Design review: an 88-residue minibinder against a putative pre-16S rRNA nuclease

The target is the putative pre-16S rRNA nuclease from an unclassified member of Candidatus Saccharibacteria; the sequence used may be one domain of it.

Target sequence: MIRIVMILAIDWGKKRMGCARADARARLPEPFGSFVHDDDIFQQIRSTVKAQQVGIIVVGLPRNMSGEETRQSREVRRFVAELKNQLQCPIVLQDETLTSHYTGELRQRFPHADTDSLAATLILGDYLQSI

Starting binder sequence: NAVTVETDNMFIFAVPDKDENTILAVMFINYIDKDGKEKMAQITATYDKDKKEYTYSINVEDDEEDLPFDVDEKKKMLEEMIEKKLKQ

Computed backbone of the complex, before any changes:
């Protein structure tokens, strides 16, 4: 009796957050829509975690070209701290890398996915390669 | 690579969290409650590499004393998974 366990990736944004998912066993990341970043964001994420049987959440952590955190990185860390307070699901940060090579491939595979969800898919793909 | 274990009613994986300098092991357990309803428990162990300490979290609807499995035994399984990941 094997249950599906999903890995969920979030690309944090001031107005919107992109979302991607992968089955923990298959490790094939795909875009999974986006959230409006409003007062209901934590409930939207909680509902998704339950509905998709999410075992771990990966949140992208932006860094500049020198590998340093930025103002946006601090906003992400505050968001993650609050998310950890509201969920029992494990949450990890994944350093974002700025590369256009994977974006082209993802656009071809998912031509109708929004830009935020493709960004989350890149984050998840990098995470899956790093573990 | 992630370390995984899968059985008929249990799925476990262990992964590093480089940002926090920890190892996470997550276990999902399917079980049948006293009313015959199928449920799932999630147990997470976190090993802090700096402090060399384990912490745990448990997400389950039933009281721990009513569970049809030994939580301490499952915690030990998670520790073993983390030890395997530490050796990689």
């Amino acid at each position: 009796m094997i249950r599906i366990v999903m890995i969920l990736a979030i690309d944090w944004g001031k107005k919107r957050m992109g979302c991607a998912r992968a089955d923990a066993r298959a490790r094939l990341p795909e875009p999974f829509g986006s959230f409006v970043h409003d007062d209901d964001i934590f409930q939207q994420i909680r509902s998704t975690v339950k509905a998709q049987q999410v075992g771990i959440i990966v949140v992208g952590l932006p860094r500049n070209m020198s590998g340093e955190e930025t103002r946006q990185s601090r906003e992400v860390r505050r968001f993650v701290a609050e998310l950890k307070n509201q969920l029992q699901c494990p949450i990890v940060l994944q350093d974002e890398t700025l590369t256009s090579h994977y974006t082209g491939e993802l656009r071809q595979r998912f031509p109708h996915a929004d830009t935020d969800s493709l960004a989350a898919t890149l984050i998840l793909g990098d995470y899956l390669q790093s573990i | 690579n992630a370390v995984t274990v899968e059985t008929d009613n249990m799925f476990i994986f262990a992964v590093p969290d480089k940002d926090e300098n920890t190892i996470l092991a997550v276990m999902f357990i399917n079980y049948i409650d006293k009313d015959g309803k199928e449920k799932m428990a999630q147990i997470t162990a976190t090993y802090d590499k700096d402090k060399k300490e384990y912490t745990y979290s448990i997400n389950v609807e039933d009281d721990e004393e009513d569970l049809p499995f030994d939580v301490d035994e499952k915690k030990k399984m998670l520790e073993e998974m983390i030890e395997k990941k530490l050796k990689q």

The structures and the binding outcomes below were all computed by structure prediction; none was measured.

Trial 1 took the starting design as the parent, the best design so far, and made the substitution F28W. F28 sat on the binder's third strand, against V5 and G55 of the target. Under F28W, binding to the target was predicted to be unaffected, and the parent stayed as it was. W28 rested on the same V5 and G55. One large aromatic side chain had replaced another, which probably explains the small effect.

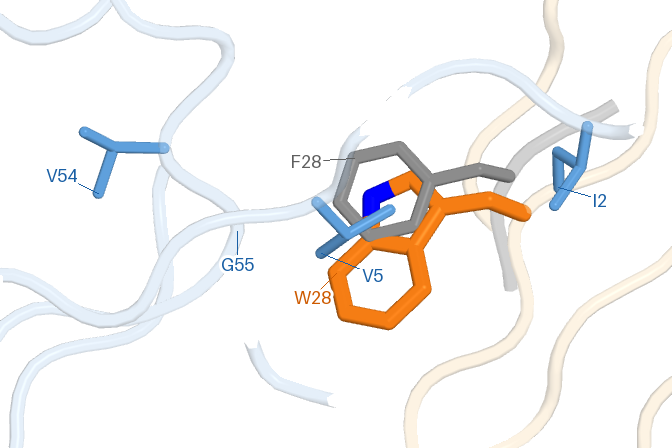
Close-up of F28W, with the old side chain in gray, the new one in orange and target residues I2, V5, V54 and G55 in blue. Here and below, any dashes link polar atoms that lie close in one sampled model; a bond that most other predictions lack is treated as absent in the text.

Trial 2 combined two substitutions, E6I/F11R. On strand 1, the binder's E6 touched I2 and formed a salt bridge with R25 of the target. On strand 2, F11 lay against A24 and R25. Assessed E6I/F11R; the binder was predicted to underperform the parent, which was kept. The variant's placement was too uncertain for its new contacts to be read. Both changes removed something suited to R25, since E6I deleted a negative charge and F11R added a positive one, so charge is a plausible reason. The pair does not show which change mattered more.

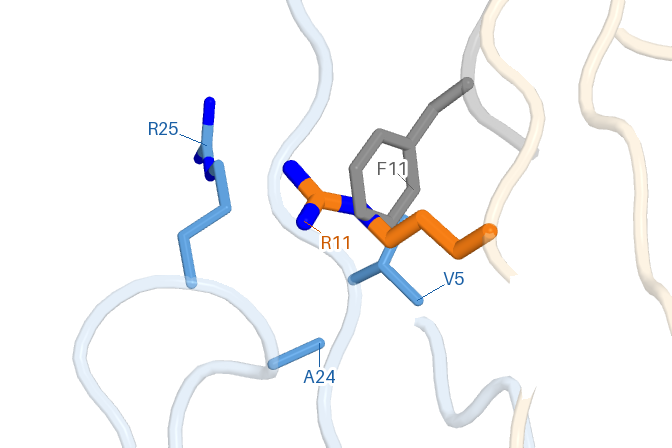
Close-up of F11R, the variant laid onto the earlier design's pose, with target residues A24, R25 and V5.

Trial 3 made V15A/N30D. V15, on strand 2, touched the target's I131. N30, on strand 3, hydrogen-bonded to the backbone of M1 and lay against R3. So, the V15A/N30D variant versus the parent: the variant was predicted to bind tighter, and it became the new parent. A15 kept only light contact with Y127 and I131. D30 hydrogen-bonded to the backbone of I2 and R3 and rested on I2. Elsewhere, F13 reached I131, L24 met V92 and Q42 met G55. A negative charge beside R3 may have helped, but the two substitutions were never separated.

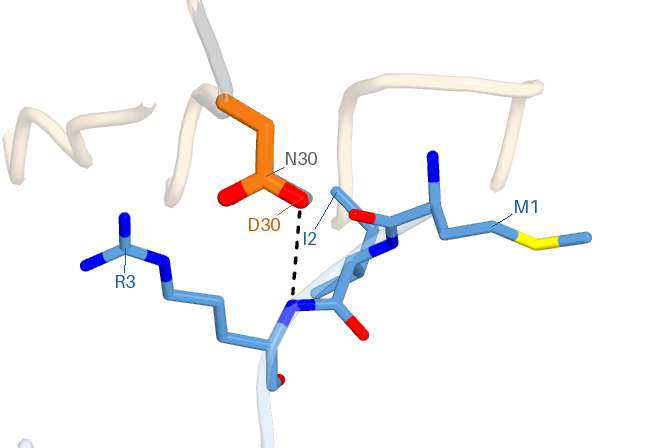
Close-up of N30D, the old binder laid onto the new pose, with target residues M1, I2 and R3.

Trial 4 made A2F/A15P. In the parent, A2, in the N-terminal loop, lay lightly against the target's R27 and I131, and A15 made similarly light contact with Y127 and I131. Variant A2F/A15P was annotated as strongly affinity-lowering, again a prediction, and the parent was retained. Neither new side chain could be placed reliably. Proline in a strand often disturbs backbone hydrogen bonding, and F2 was much bulkier than alanine; either could have contributed.

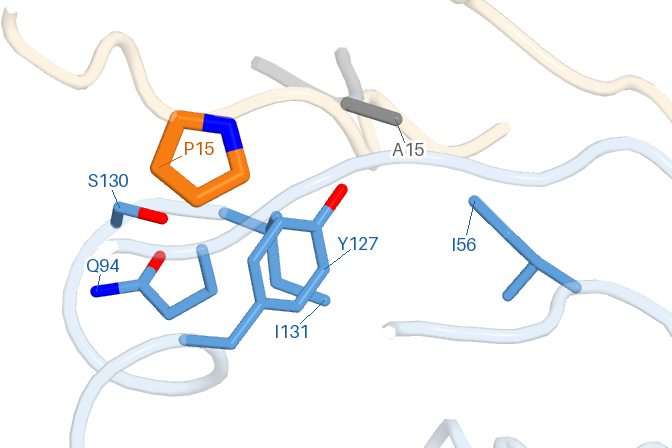
Close-up of A15P, the variant laid onto the earlier design's pose, with target residues I56, Q94, Y127, S130 and I131.

Trial 5 made D19A. D19 sat in the loop after strand 2, where it formed a salt bridge with the target's R77 and touched L93, but also lay close to E69, which carries the same charge. Under D19A, binding to the target was predicted to be far better, and the variant became the parent. A19 kept the contact with L93 and gave up the salt bridge. D17 now touched L93 as well, F11 met V5, and F13 moved from I131 to I56. D30 no longer bonded to the backbone of R3, and M40 left V5. Relief from the repulsion with E69 is the likeliest reason.

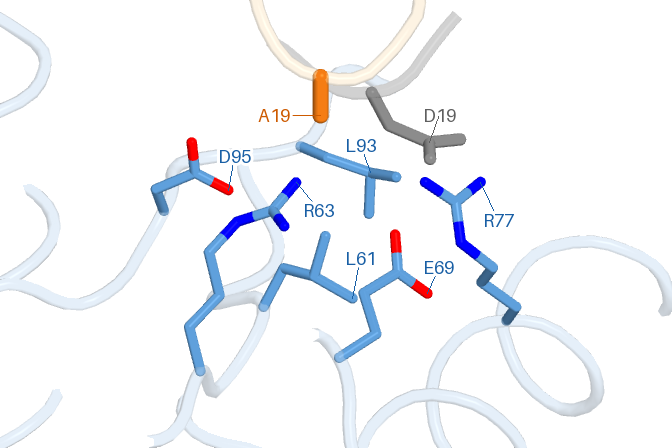
Close-up of D19A, with target residues L61, R63, E69, R77, L93 and D95.

Trial 6 made D8W/D30Q. D8, in the loop between strands 1 and 2, shared a backbone-to-backbone hydrogen bond with the target's M1. D30 paired with R3 in a salt bridge. Assessed D8W/D30Q; the binder was predicted to underperform the parent, which was carried forward unchanged. W8 kept the backbone bond, while Q30 touched M1 instead of R3, and P16 lost its contact with S130. Glutamine has no charge to offer R3, a likely part of the loss, though W8 may have contributed.

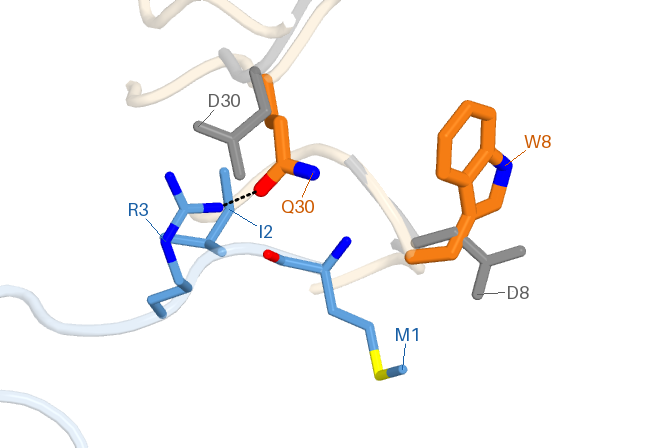
Close-up of D8W and D30Q, with target residues M1, I2 and R3.

Trial 7 made N1D at the binder's first residue, where N1 only grazed I131 of the target. So, the N1D variant versus the parent: the variant was predicted to bind weaker, and the parent stayed. D1 had no lasting contact with the target. So slight a contact does not explain the result, and the reason remains open.

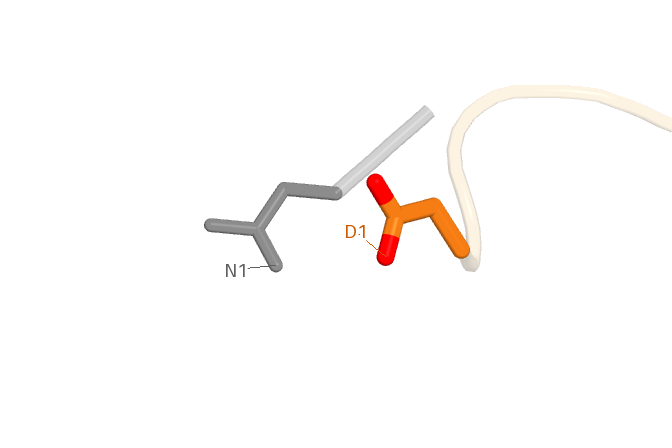
Close-up of N1D, with no target residue close enough to be drawn.

Trial 8 made L24I. L24, on strand 3, rested against the target's V92. Variant L24I was annotated as affinity-lowering by the prediction, and the parent was kept. I24 still rested against V92, and A15 came into contact with Y127. Leucine and isoleucine are both greasy and equal in size, so only their shape differs; the contacts do not explain the drop.

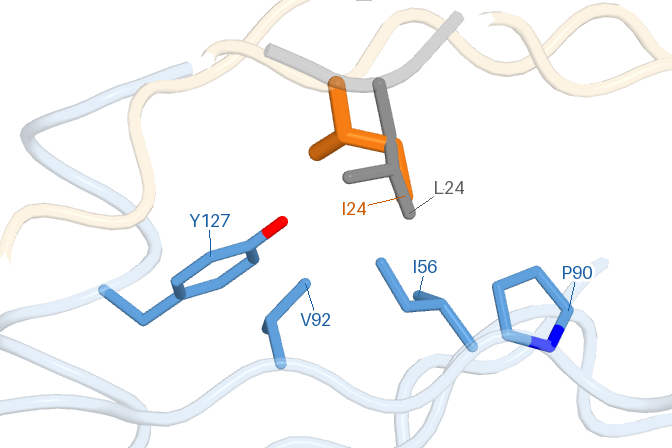
Close-up of L24I, with target residues I56, P90, V92 and Y127.

Trial 9 made V26H. V26, also on strand 3, touched the target's P90. Under V26H, binding to the target was predicted to be far better, and the variant became the parent. H26 covered both P90 and I56. A2 now met I131, and F13 added Y127 and I131. In exchange, F11 left V5, the backbone of P16 lost its hydrogen bond to Y127, and D17 left V92. The longer, aromatic histidine probably helped by covering more of the nonpolar surface.

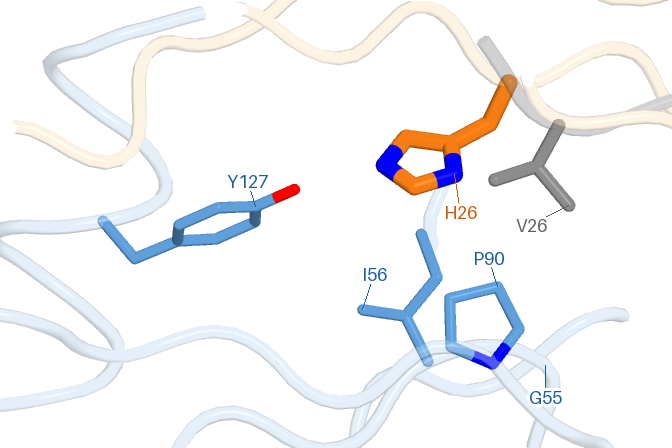
Close-up of V26H, with target residues G55, I56, P90 and Y127.

Trial 10 made P16L/K39M. P16, on strand 2, lay against the target's S130, while K39, on strand 4, had only marginal contact with R3. Assessed P16L/K39M; the binder was predicted to underperform the parent by a wide margin, and the parent stayed. L16 lost S130, M39 was as marginal as K39 had been, and the contacts of A2 with I131 and F13 with Y127 disappeared. The lost contacts point towards position 16, but the pair cannot prove it.

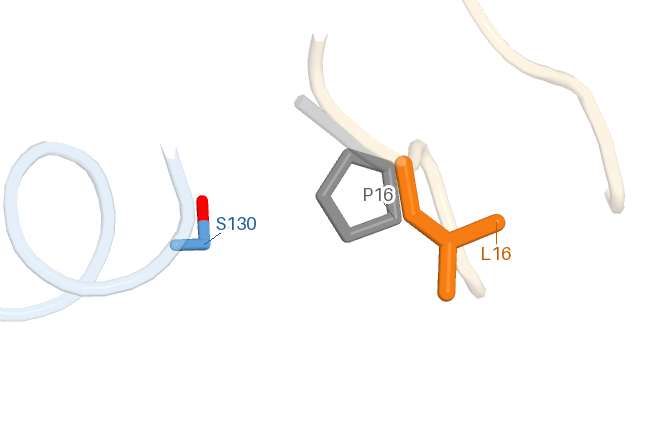
Close-up of P16L, with target residue S130.

Trial 11 made P16S/Q42F. P16 again began against S130. Q42, on strand 4, hydrogen-bonded to the backbone of G55 and rested on that residue. So, the P16S/Q42F variant versus the parent: the variant was predicted to bind far weaker, and the parent was retained. S16 lost S130. F42 stayed against G55 but could not form the side-chain hydrogen bond, a likely cost. A2 also left I131, and T44 left P90. The shares of the two substitutions remain unknown.

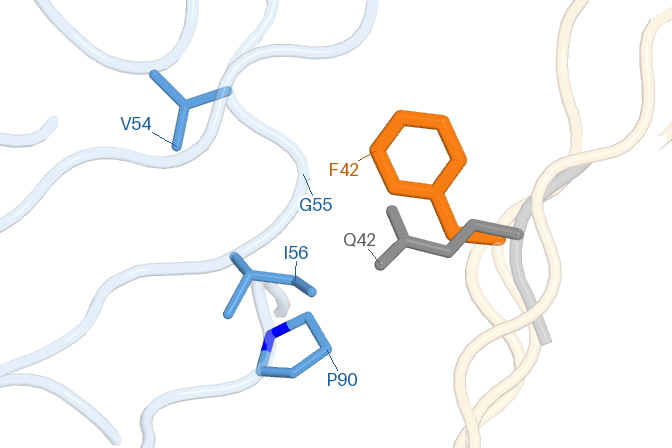
Close-up of Q42F, with target residues V54, G55, I56 and P90.

Trial 12 made F11H. F11 lay against the target's A24 and R25. Variant F11H was annotated as strongly affinity-lowering, as a prediction, and the parent was kept. H11 touched the same two residues, but A2 lost I131 and F13 lost Y127. Histidine is more polar than phenylalanine, which may suit the contact with A24 less well.

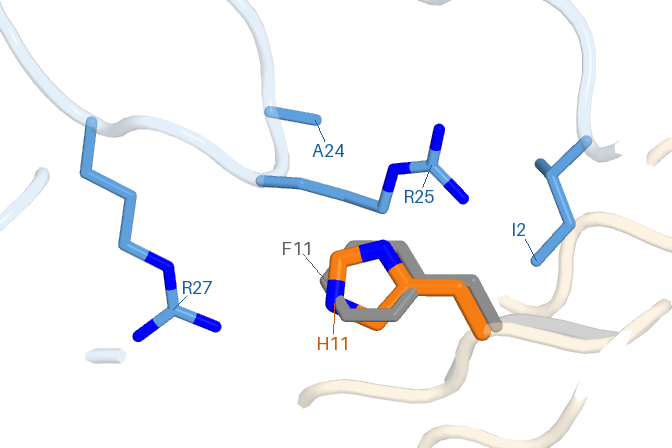
Close-up of F11H, with target residues I2, A24, R25 and R27.

Trial 13 made P16V alone, with P16 once more starting against S130. Under P16V, binding to the target was predicted to be far worse, and the parent stayed. V16 had no lasting contact with the target. A2 and A15 both left I131, and F13 left Y127. Valine lacks proline's rigid ring, so a shift in the strand is a possible reason.

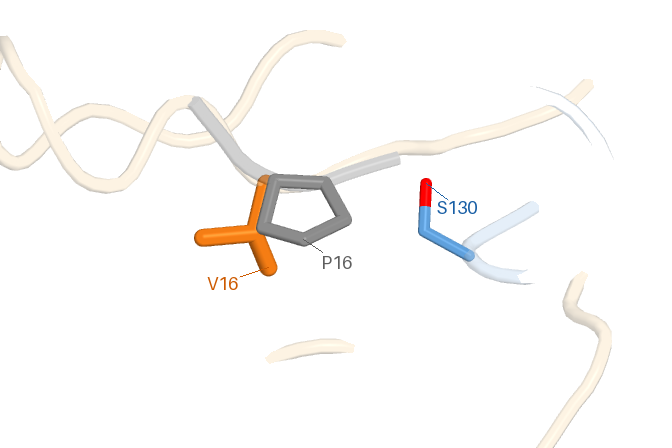
Close-up of P16V, with target residue S130.

Trial 14 made M40Q. M40, on strand 4, lay against the target's R3 and V5. Assessed M40Q; the binder was predicted to perform like the parent, which was not replaced. Q40 made only light contact with I2, R3, I4 and V5. Meanwhile the backbone of D8 hydrogen-bonded to that of I2, F11 touched I2 and F13 touched I7. Those additions may have offset the looser fit at position 40.

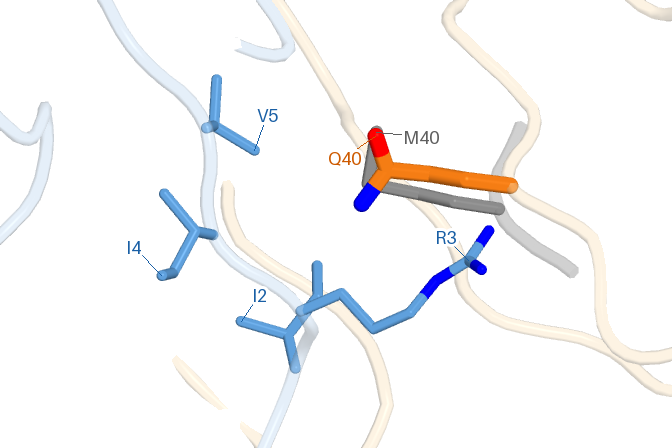
Close-up of M40Q, with target residues I2, R3, I4 and V5.

Trial 15 made A15V/D17S. A15 touched the target's Y127 and I131. D17, further along strand 2, hydrogen-bonded to the backbone of L93 and rested against it. So, the A15V/D17S variant versus the parent: the variant was predicted to bind far weaker, and the parent was kept. V15 touched Y127, S130 and I131, while S17 kept its hydrogen bond but lost the packing on L93. F13 left Y127, P16 left S130, and E20 exchanged its salt bridge with R77 for one with K84, plus a hydrogen bond to the backbone of L93. The bulkier valine may have displaced its neighbors, but the smaller serine could also be responsible.

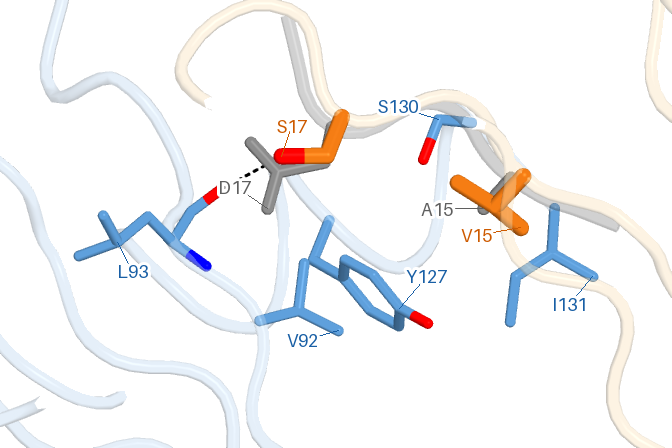
Close-up of A15V and D17S, with target residues V92, L93, Y127, S130 and I131.

Trial 16 made F13A/K18F. F13, on strand 2, sat among I56, Y127 and I131 of the target, whereas K18, in the following loop, had no lasting contact. Variant F13A/K18F was annotated as strongly affinity-lowering, by prediction, and the parent stood. The new side chains could not be placed reliably. Loss of the large aromatic at 13 is the likelier reason, though K18F was not tested apart.

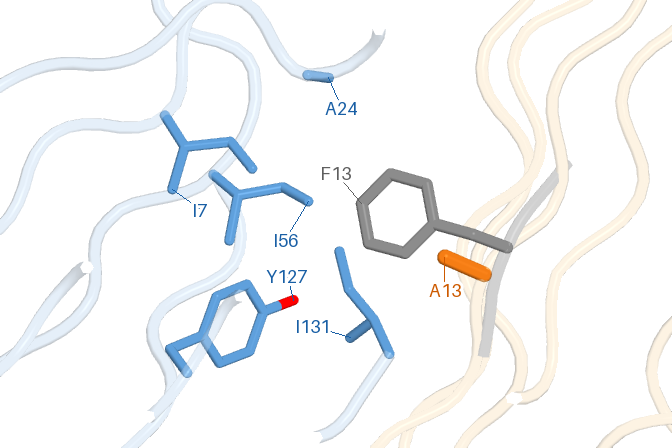
Close-up of F13A, with target residues I7, A24, I56, Y127 and I131.

The overall best was therefore the parent from trial 9, which carried V15A, N30D, D19A and V26H and was predicted to bind far better than the starting design.

Final binder sequence: NAVTVETDNMFIFAAPDKAENTILAHMFIDYIDKDGKEKMAQITATYDKDKKEYTYSINVEDDEEDLPFDVDEKKKMLEEMIEKKLKQ

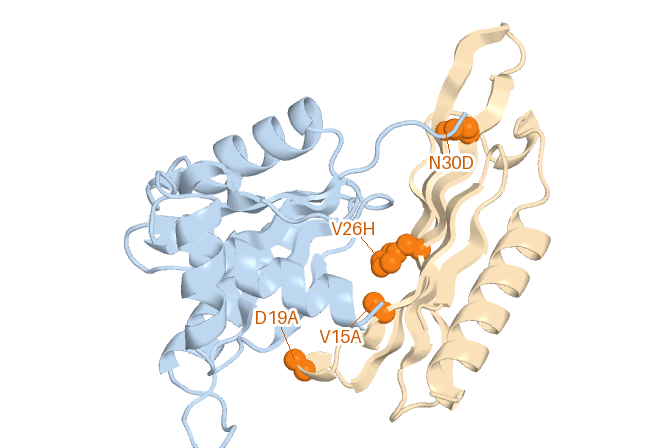
The whole final complex, with the target in pale blue, the binder in pale orange and the side chains that differ from the start as orange spheres.

The predictions favor a binder that lays a nonpolar strand face on this target and places charge sparingly at the edges. F13 sits at the center, against I56, Y127 and I131, and a large aromatic looks worth keeping there. F11 should stay aromatic and nonpolar over A24 and R25, since histidine alone was costly. Position 28 accepted phenylalanine or tryptophan, and position 26 favored histidine over valine, against I56 and P90. L24 is best left as leucine against V92. P16 should also stay, as every replacement came with a large predicted loss and valine did so alone. Small alanine seems to suit position 15, though it was only tested in pairs.

Charge needs matching to its surroundings. An acid at 30 suits R3, and E6 suits R25, both with the doubt of paired trials. At 19, near E69, alanine was favored over an acid, while neighboring E20 can still pair with R77. D17 and Q42 both hydrogen-bond to the target's backbone, at L93 and G55, and are sensible to preserve, though neither was tested alone. Position 40 tolerated methionine or glutamine. The binder's first residue is better left as asparagine, for reasons the contacts do not reveal.